Mutating a helical minibinder against a GNAT family N-acetyltransferase

The target was a GNAT family N-acetyltransferase from Actinomycetes.

Target sequence: MAVEIVDVPEARRFEARLTGEGGEDGEDGEGGEGAGEKPRVAGYAEYLRTPELIVFVHTEVDPDREGQGIGSSLARVSLDAAREAGLRVLATCPFYAGWIGRHPEYADLLYQSRSRVTD

Starting binder sequence: SEEEEEAASSSSSENRRAFRELIRQLREMIRRMEERGDEARVRYLRRTEREIRRFAREIMREAAQQ

Here is the predicted structure of the unmutated complex.
Amino acid sequence: MAVEIVDVPEARRFEARLTGEGGEDGEDGEGGEGAGEKPRVAGYAEYLRTPELIVFVHTEVDPDREGQGIGSSLARVSLDAAREAGLRVLATCPFYAGWIGRHPEYADLLYQSRSRVTD
Amino acid sequence: SEEEEEAASSSSSENRRAFRELIRQLREMIRRMEERGDEARVRYLRRTEREIRRFAREIMREAAQQ
């Protein structure tokens, strides 16, 4: 089972799509949905953005798919895209904050106020 | 004058507009989560709003300094 992460700007989220037909072997006989059927969405990461900032506000992964690395794929692909686009990242969502803490190569994307001024 | 008259400076106006729109969307999310009683999500979304406003102020100050 292959997972593809796709940015869906009209829904303001990255989606984790299951592509059981990634190899083009429409085998799952259930309901005749061989090739061409829309992939199932197994998880998503919602965001808001400007030209300079992307803010991850909510992440969900299908509980039936836990342990398959879907959340990590969402984080890695979305943060790689943010770096490629030159965006700063704000990740107060607990999943992203924890994931980035374990992957310090992405920490330089985070917005962190340097001024310490609170108001 | 106006920002529309100065083609070069209209980018600053677009940034301010983009941040205002983002804040509006975030506040709408907060309101929806309050209606659902999702207190944990409301809590971090309000923190998120504070961080976004700080970022926007820093960007605007940098632009003013050139």

All structures here were computer models, and the effects on binding were predicted from them rather than measured.

L26F + Y44S + F55I scored far below the starting binder, which served as the baseline. Originally, binder Leu26 lay against target Leu48, binder Tyr44 hydrogen bonded to the backbone of target Val57, and binder Phe55 covered target Glu52, Leu53, Arg88 and Tyr111. The mutant could not be placed reliably, so the loss of aromatic packing was only a possible cause.

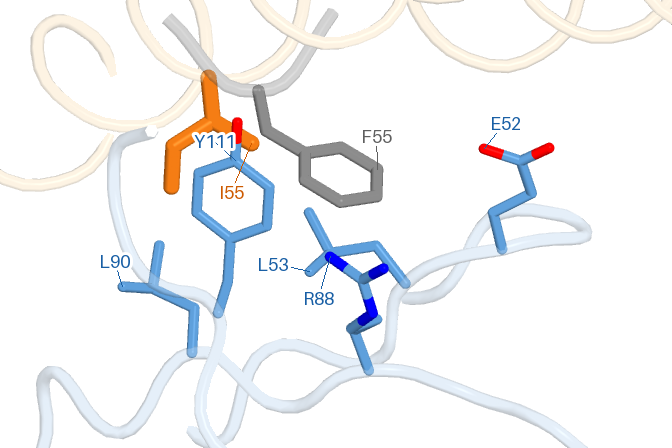
F55I near target Leu53, Arg88 and Tyr111, with the old side chain in gray, the new one in orange and target residues in blue. Only one of the repeated predictions is pictured each time, with dashes for its possible hydrogen bonds; a bond that most other predictions lack is treated as absent in the text.

Q25W + E58H, also made from the starting binder, was a poorer predicted binder. The tryptophan touched target Arg12 and Leu48, as the glutamine had. The histidine stayed against target Tyr111 but lacked the glutamate's hydrogen bond, and binder Phe55 and Ile59 came away from target Glu52. Those losses probably outweighed anything the larger ring offered.

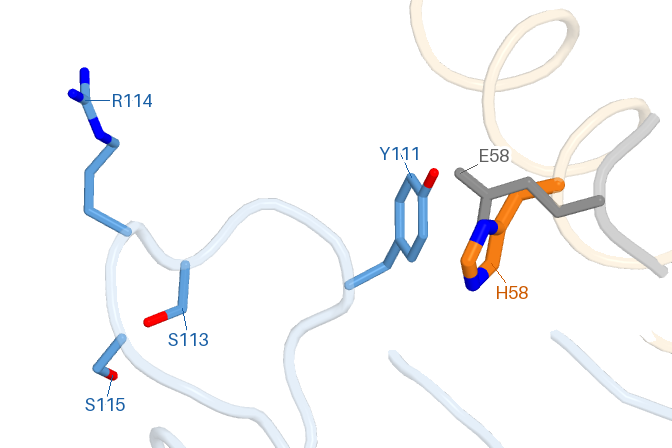
E58H beside target Tyr111 and Ser113.

With Q25F + I52V + R54F, predicted binding was essentially unchanged, and the baseline was kept. Binder Phe25 retained the glutamine's partners, while the shorter Val52 only grazed target Leu53 and Val55. Binder Phe54 rested on target Ser113 in place of the arginine's hydrogen bond, suggesting that this bond was dispensable or compensated for.

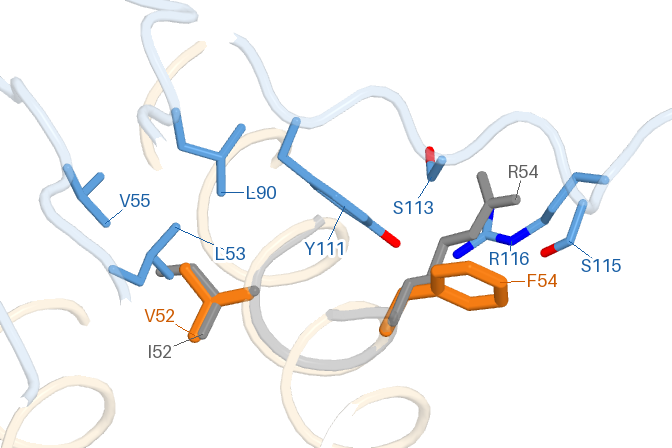
R54F and I52V with target Leu53, Val55 and Ser113.

L22Y + E51Q was predicted to be strongly deleterious. Binder Leu22 had sat against the target strand at Leu48, Arg49 and Thr50, and binder Glu51 against target Leu90. A tyrosine may have been too bulky for the leucine's space, but there was no trustworthy model of the complex to confirm it.

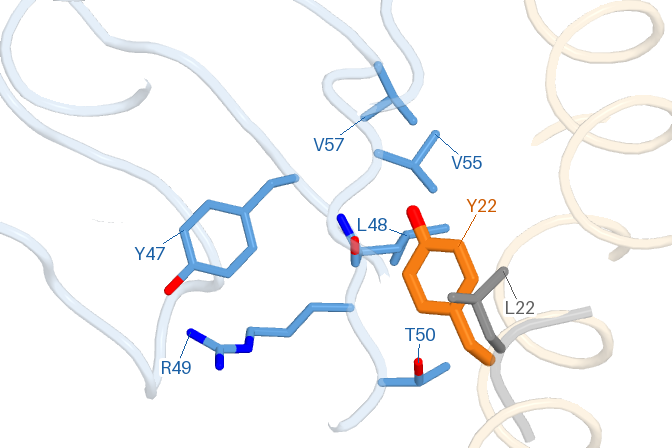
L22Y overlaid on the baseline pose, near target Leu48, Arg49 and Thr50.

R41Y + L45F made the modelled interaction much weaker. Binder Tyr41 kept the arginine's contact with target His58 and added a hydrogen bond, while binder Phe45 met target Val57 as the leucine had. The contacts did not explain the drop.

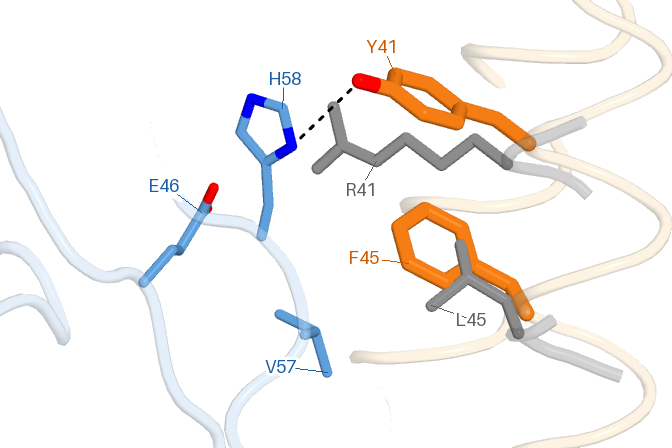
R41Y and L45F next to target Val57 and His58.

L22S + R41F + F55H gave a far poorer predicted binder, with no dependable binding geometry. Binder Leu22 and Phe55 had each spanned several target residues, and smaller, more polar replacements would be expected to bury less surface. The change at binder Arg41, opposite target His58, could also have contributed.

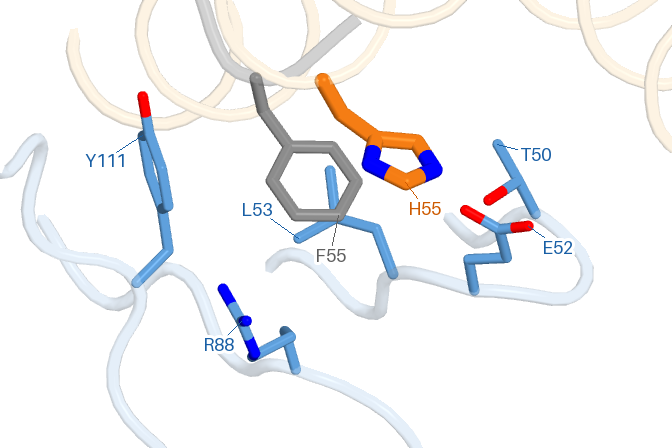
F55H overlaid on the baseline pose, among target Glu52, Leu53, Arg88 and Tyr111.

After M29K + F55H, predicted binding was greatly reduced. Binder Lys29 traded the methionine's packing against target Val57 for a salt bridge to target Glu46. Binder His55 left target Glu52, Leu53 and Arg88 to lie against Leu90, Tyr111 and Gln112. The binder shifted, gaining some packing but losing hydrogen bonds to target Val57 and Tyr111. The new charge pair apparently could not pay for that rearrangement.

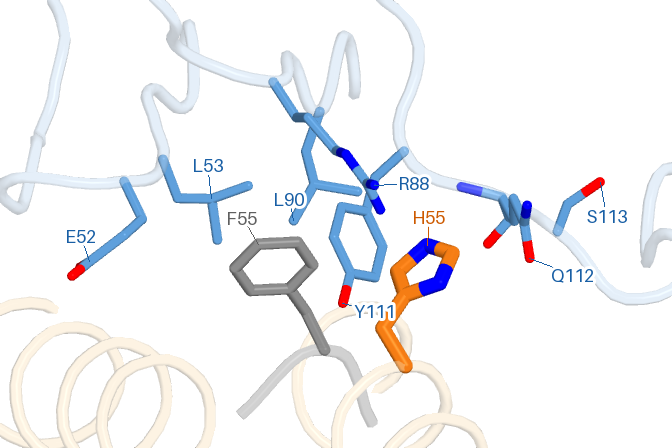
F55H with target Leu53, Leu90, Tyr111 and Gln112.

I52L + R54W scored below the baseline. Binder Ile52 had contacted target Leu53 and Val55, whereas the leucine met target Leu90 instead, a reminder that branching can redirect a side chain of the same size. The tryptophan lost the arginine's hydrogen bond and merely brushed target Tyr111 and Ser113, and binder Phe55 lost target Glu52. Looser packing was a plausible cause.

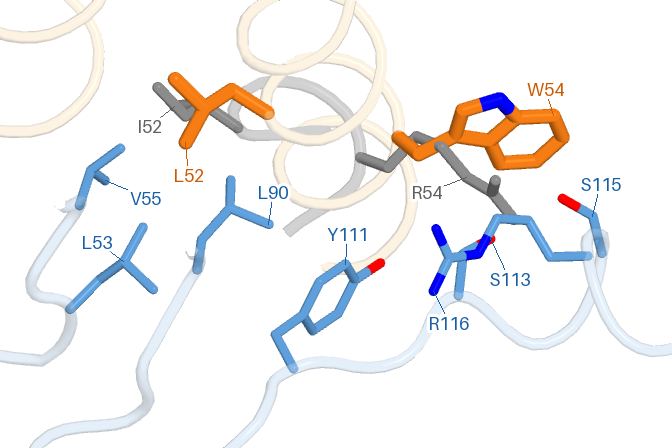
R54W and I52L near target Leu53, Val55, Leu90 and Tyr111.

The modelled interaction for Q25E + L26H + R54D got weaker. Binder Glu25 turned a packing contact with target Arg12 into a salt bridge, and binder Asp54 kept the hydrogen bond to target Ser113. Binder His26 still touched target Leu48, but a polar ring may have suited that greasy side chain less well than leucine. Binder Tyr44 also stopped packing against target Val57.

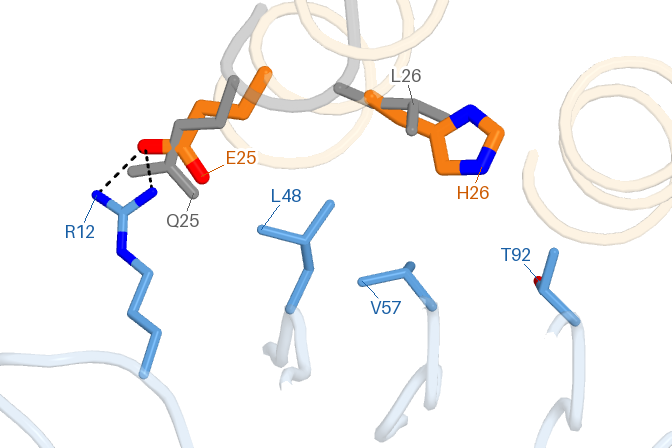
Q25E and L26H beside target Arg12 and Leu48.

T48S + I52W + E58I scored far below the baseline, and its placement on the target was uncertain. Binder Thr48 and Glu58 had hydrogen bonded to target Thr92 and Tyr111, respectively. An isoleucine side chain could not supply the latter bond, and tryptophan may have crowded target Leu53 and Val55, where binder Ile52 had fitted.

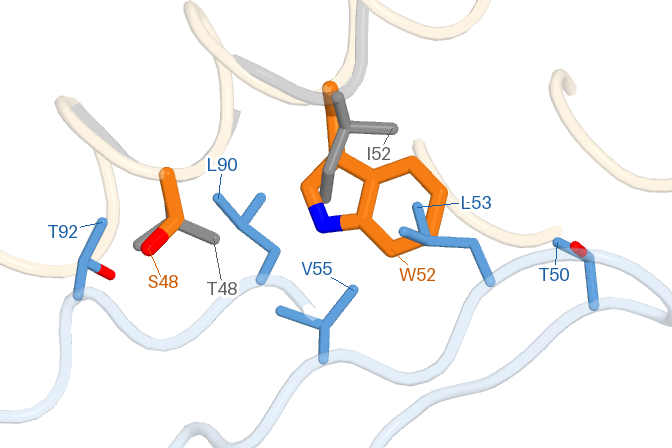
I52W and T48S overlaid on the baseline pose, with target Leu53, Val55 and Thr92.

Q25I + L45W + T48I was predicted to be highly deleterious and yielded no convincing complex. T48I removed the hydroxyl that had faced target Thr92, L45W put a large ring where leucine had met target Val57, and Q25I altered the contact with target Arg12 and Leu48. Any of these could have been responsible.

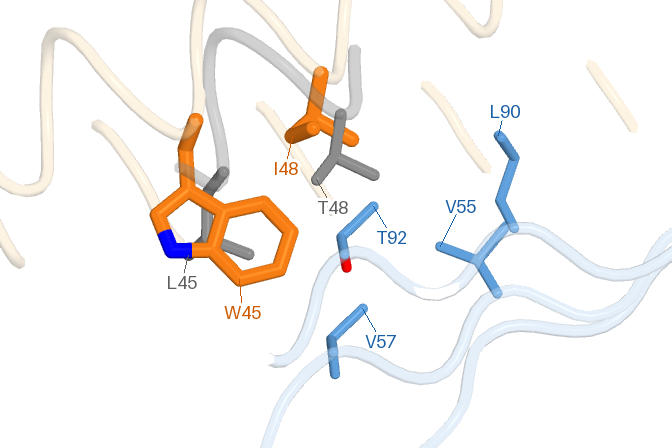
T48I and L45W near target Val57 and Thr92.

F19S + L26V reduced predicted binding. Binder Phe19 had covered target Thr50 and Leu53, but the serine made no lasting contact, and binder Val26 scarcely reached target Leu48. Contacts with target Arg49 and Glu52 were lost as well. Trimming the first helix seemingly cost more than the second helix recovered through new contacts with target His58 and Thr92.

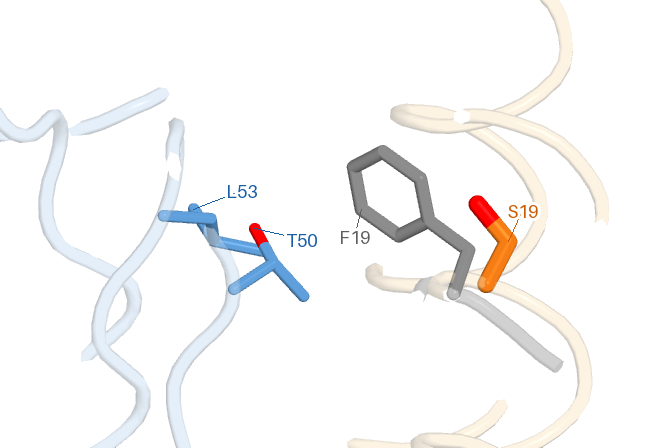
F19S opposite target Thr50 and Leu53.

R41Y + Y44W + E58V produced a much poorer predicted binder. Binder Tyr41 took over the hydrogen bond to the target Val57 backbone from position 44, where the tryptophan now lay against target Thr92 and Cys93. Binder Val58 lost the glutamate's bond to target Tyr111 and hardly touched it. Binder Leu45, Glu51 and Phe55 also lost packing, suggesting a worse fit along the second helix.

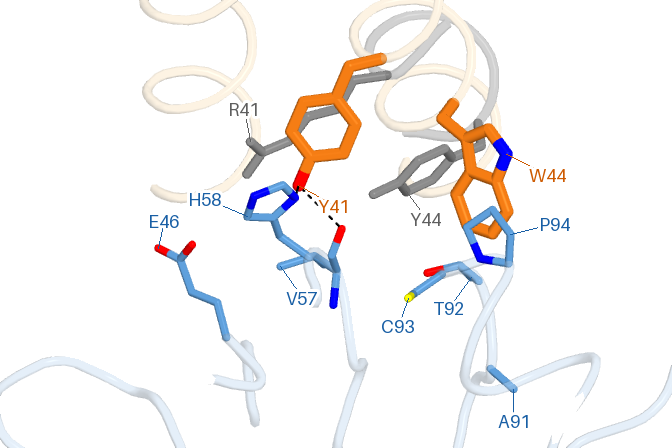
Y44W and R41Y around target Val57, His58, Thr92 and Cys93.

M29N + R54I + I59H was predicted to be deleterious. Binder His59 added a hydrogen bond to the existing contact with target Glu52. However, binder Asn29 gave up the methionine's packing against target Val57, and binder Ile54 exchanged the bond to target Ser113 for contact with Tyr111. Since an earlier design had tolerated losing that bond, the missing methionine was a reasonable, though unproven, suspect.

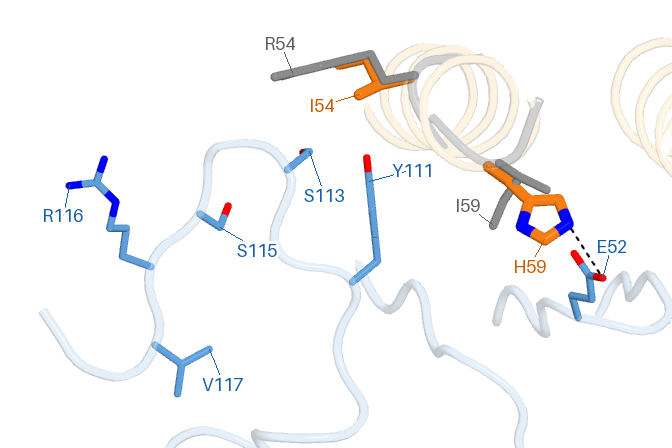
R54I and I59H with target Glu52, Tyr111 and Ser113.

A18S + F19Y improved predicted binding, and this design became the baseline. Binder Tyr19 kept an aromatic ring against target Thr50 and added hydrogen bonds to target Thr50 and Glu52, which phenylalanine's side chain could not make. Binder Ser18 only skimmed target Thr50 and Pro51, where the alanine had packed against Thr50, and binder Arg54 gained packing with target Ser113. The tyrosine hydroxyl offered a plausible explanation, although neither mutation was tested alone.

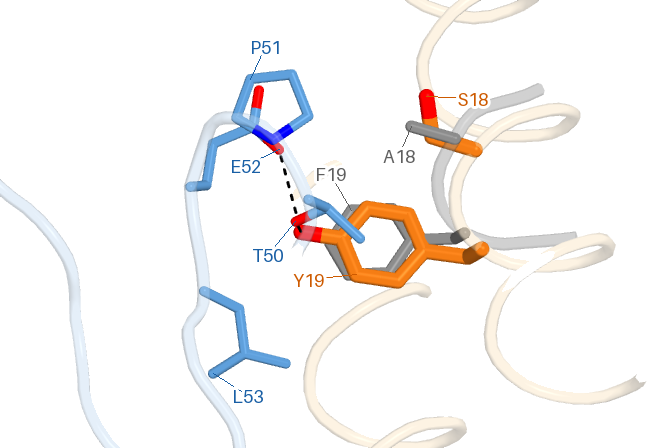
F19Y and A18S beside target Thr50, Pro51 and Glu52.

L26Y + R41A, added on top of A18S + F19Y, made the modelled interaction far weaker. Binder Tyr26 reached target Val57 as well as Leu48. In this baseline, binder Arg41 had both touched and hydrogen bonded to target His58, and alanine did neither. Binder Tyr44 and Thr48 also lost their hydrogen bonds. Either the missing arginine or crowding by the tyrosine could have unsettled the second helix, and both mutations were dropped.

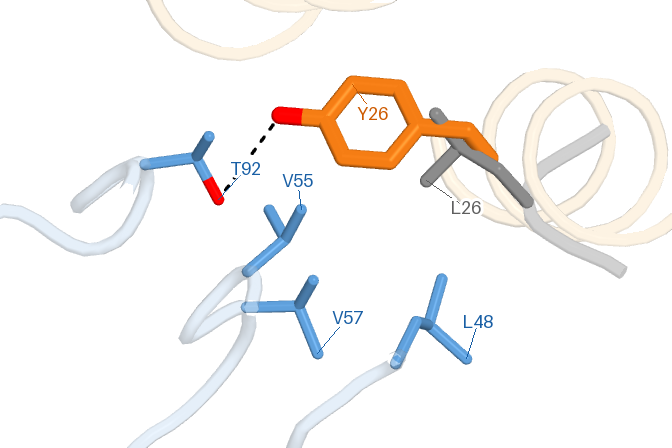
L26Y near target Leu48, Val55 and Val57.

E21R + Y44L + E51D scored above the baseline and was carried forward. Binder position 21 had no persistent target contact before or after. Binder Leu44 kept only target Pro94, giving up the tyrosine's wider packing and its bond to the target Val57 backbone. Binder Asp51 stayed against target Leu90 but lacked the bond to target Ser113 that the glutamate made in this baseline. Meanwhile, binder Thr48 and Ile52 gained packing with target Thr92 and Leu53, respectively. Smaller side chains may have let the helix settle closer, but the contacts only partly explained the gain.

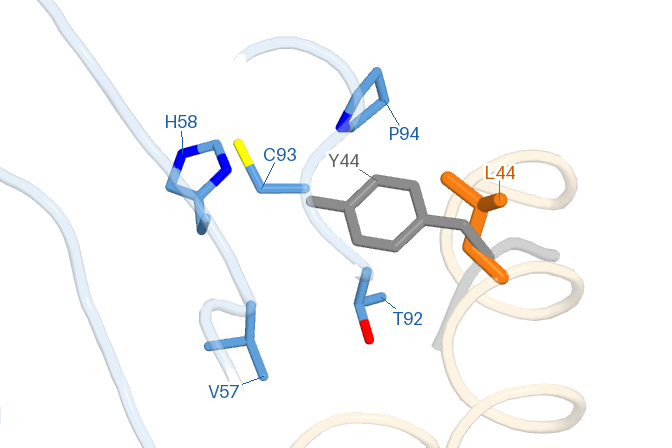
Y44L with target Val57, Thr92 and Pro94.

The best design overall therefore carried A18S + F19Y + E21R + Y44L + E51D. It was a far better predicted binder than the starting sequence, and its interface was modelled with confidence.

Final binder sequence: SEEEEEAASSSSSENRRSYRRLIRQLREMIRRMEERGDEARVRLLRRTERDIRRFAREIMREAAQQ

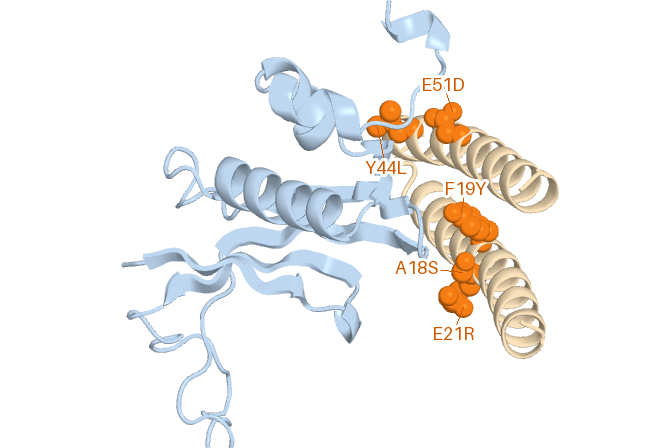
The whole final complex, with the target in pale blue, the binder in pale orange and the side chains that differ from the start as orange spheres.

On the binder's first helix, the predictions favored a small residue at 18 and a tyrosine at 19, able to pack against target Thr50 while hydrogen bonding to it and to Glu52. They also favored medium-sized hydrophobic side chains, binder Leu22, Leu26 and Met29, around target Leu48. On the second helix, the preferred set was binder Arg41 at target His58, Leu44 at target Pro94, Thr48 with its hydroxyl at target Thr92, and Asp51 at target Leu90. Further along, it was a branched aliphatic Ile52 over target Leu53 and Val55, an aromatic Phe55 between target Leu53 and Tyr111, Glu58 bonded to target Tyr111, and Ile59 against target Glu52. Binder positions 25 and 54 tolerated phenylalanine in one combination.

The predictions disfavored designs that put large rings at binder positions 22, 26, 45 or 52, replaced Arg41 or Glu58, or exchanged the main hydrophobic contacts for small or polar residues. Because mutations always came in groups, those cautions applied to combinations more firmly than to any single position. A new salt bridge or hydrogen bond was no guarantee of better predicted binding, and the modelled fit of both helices appeared to matter more.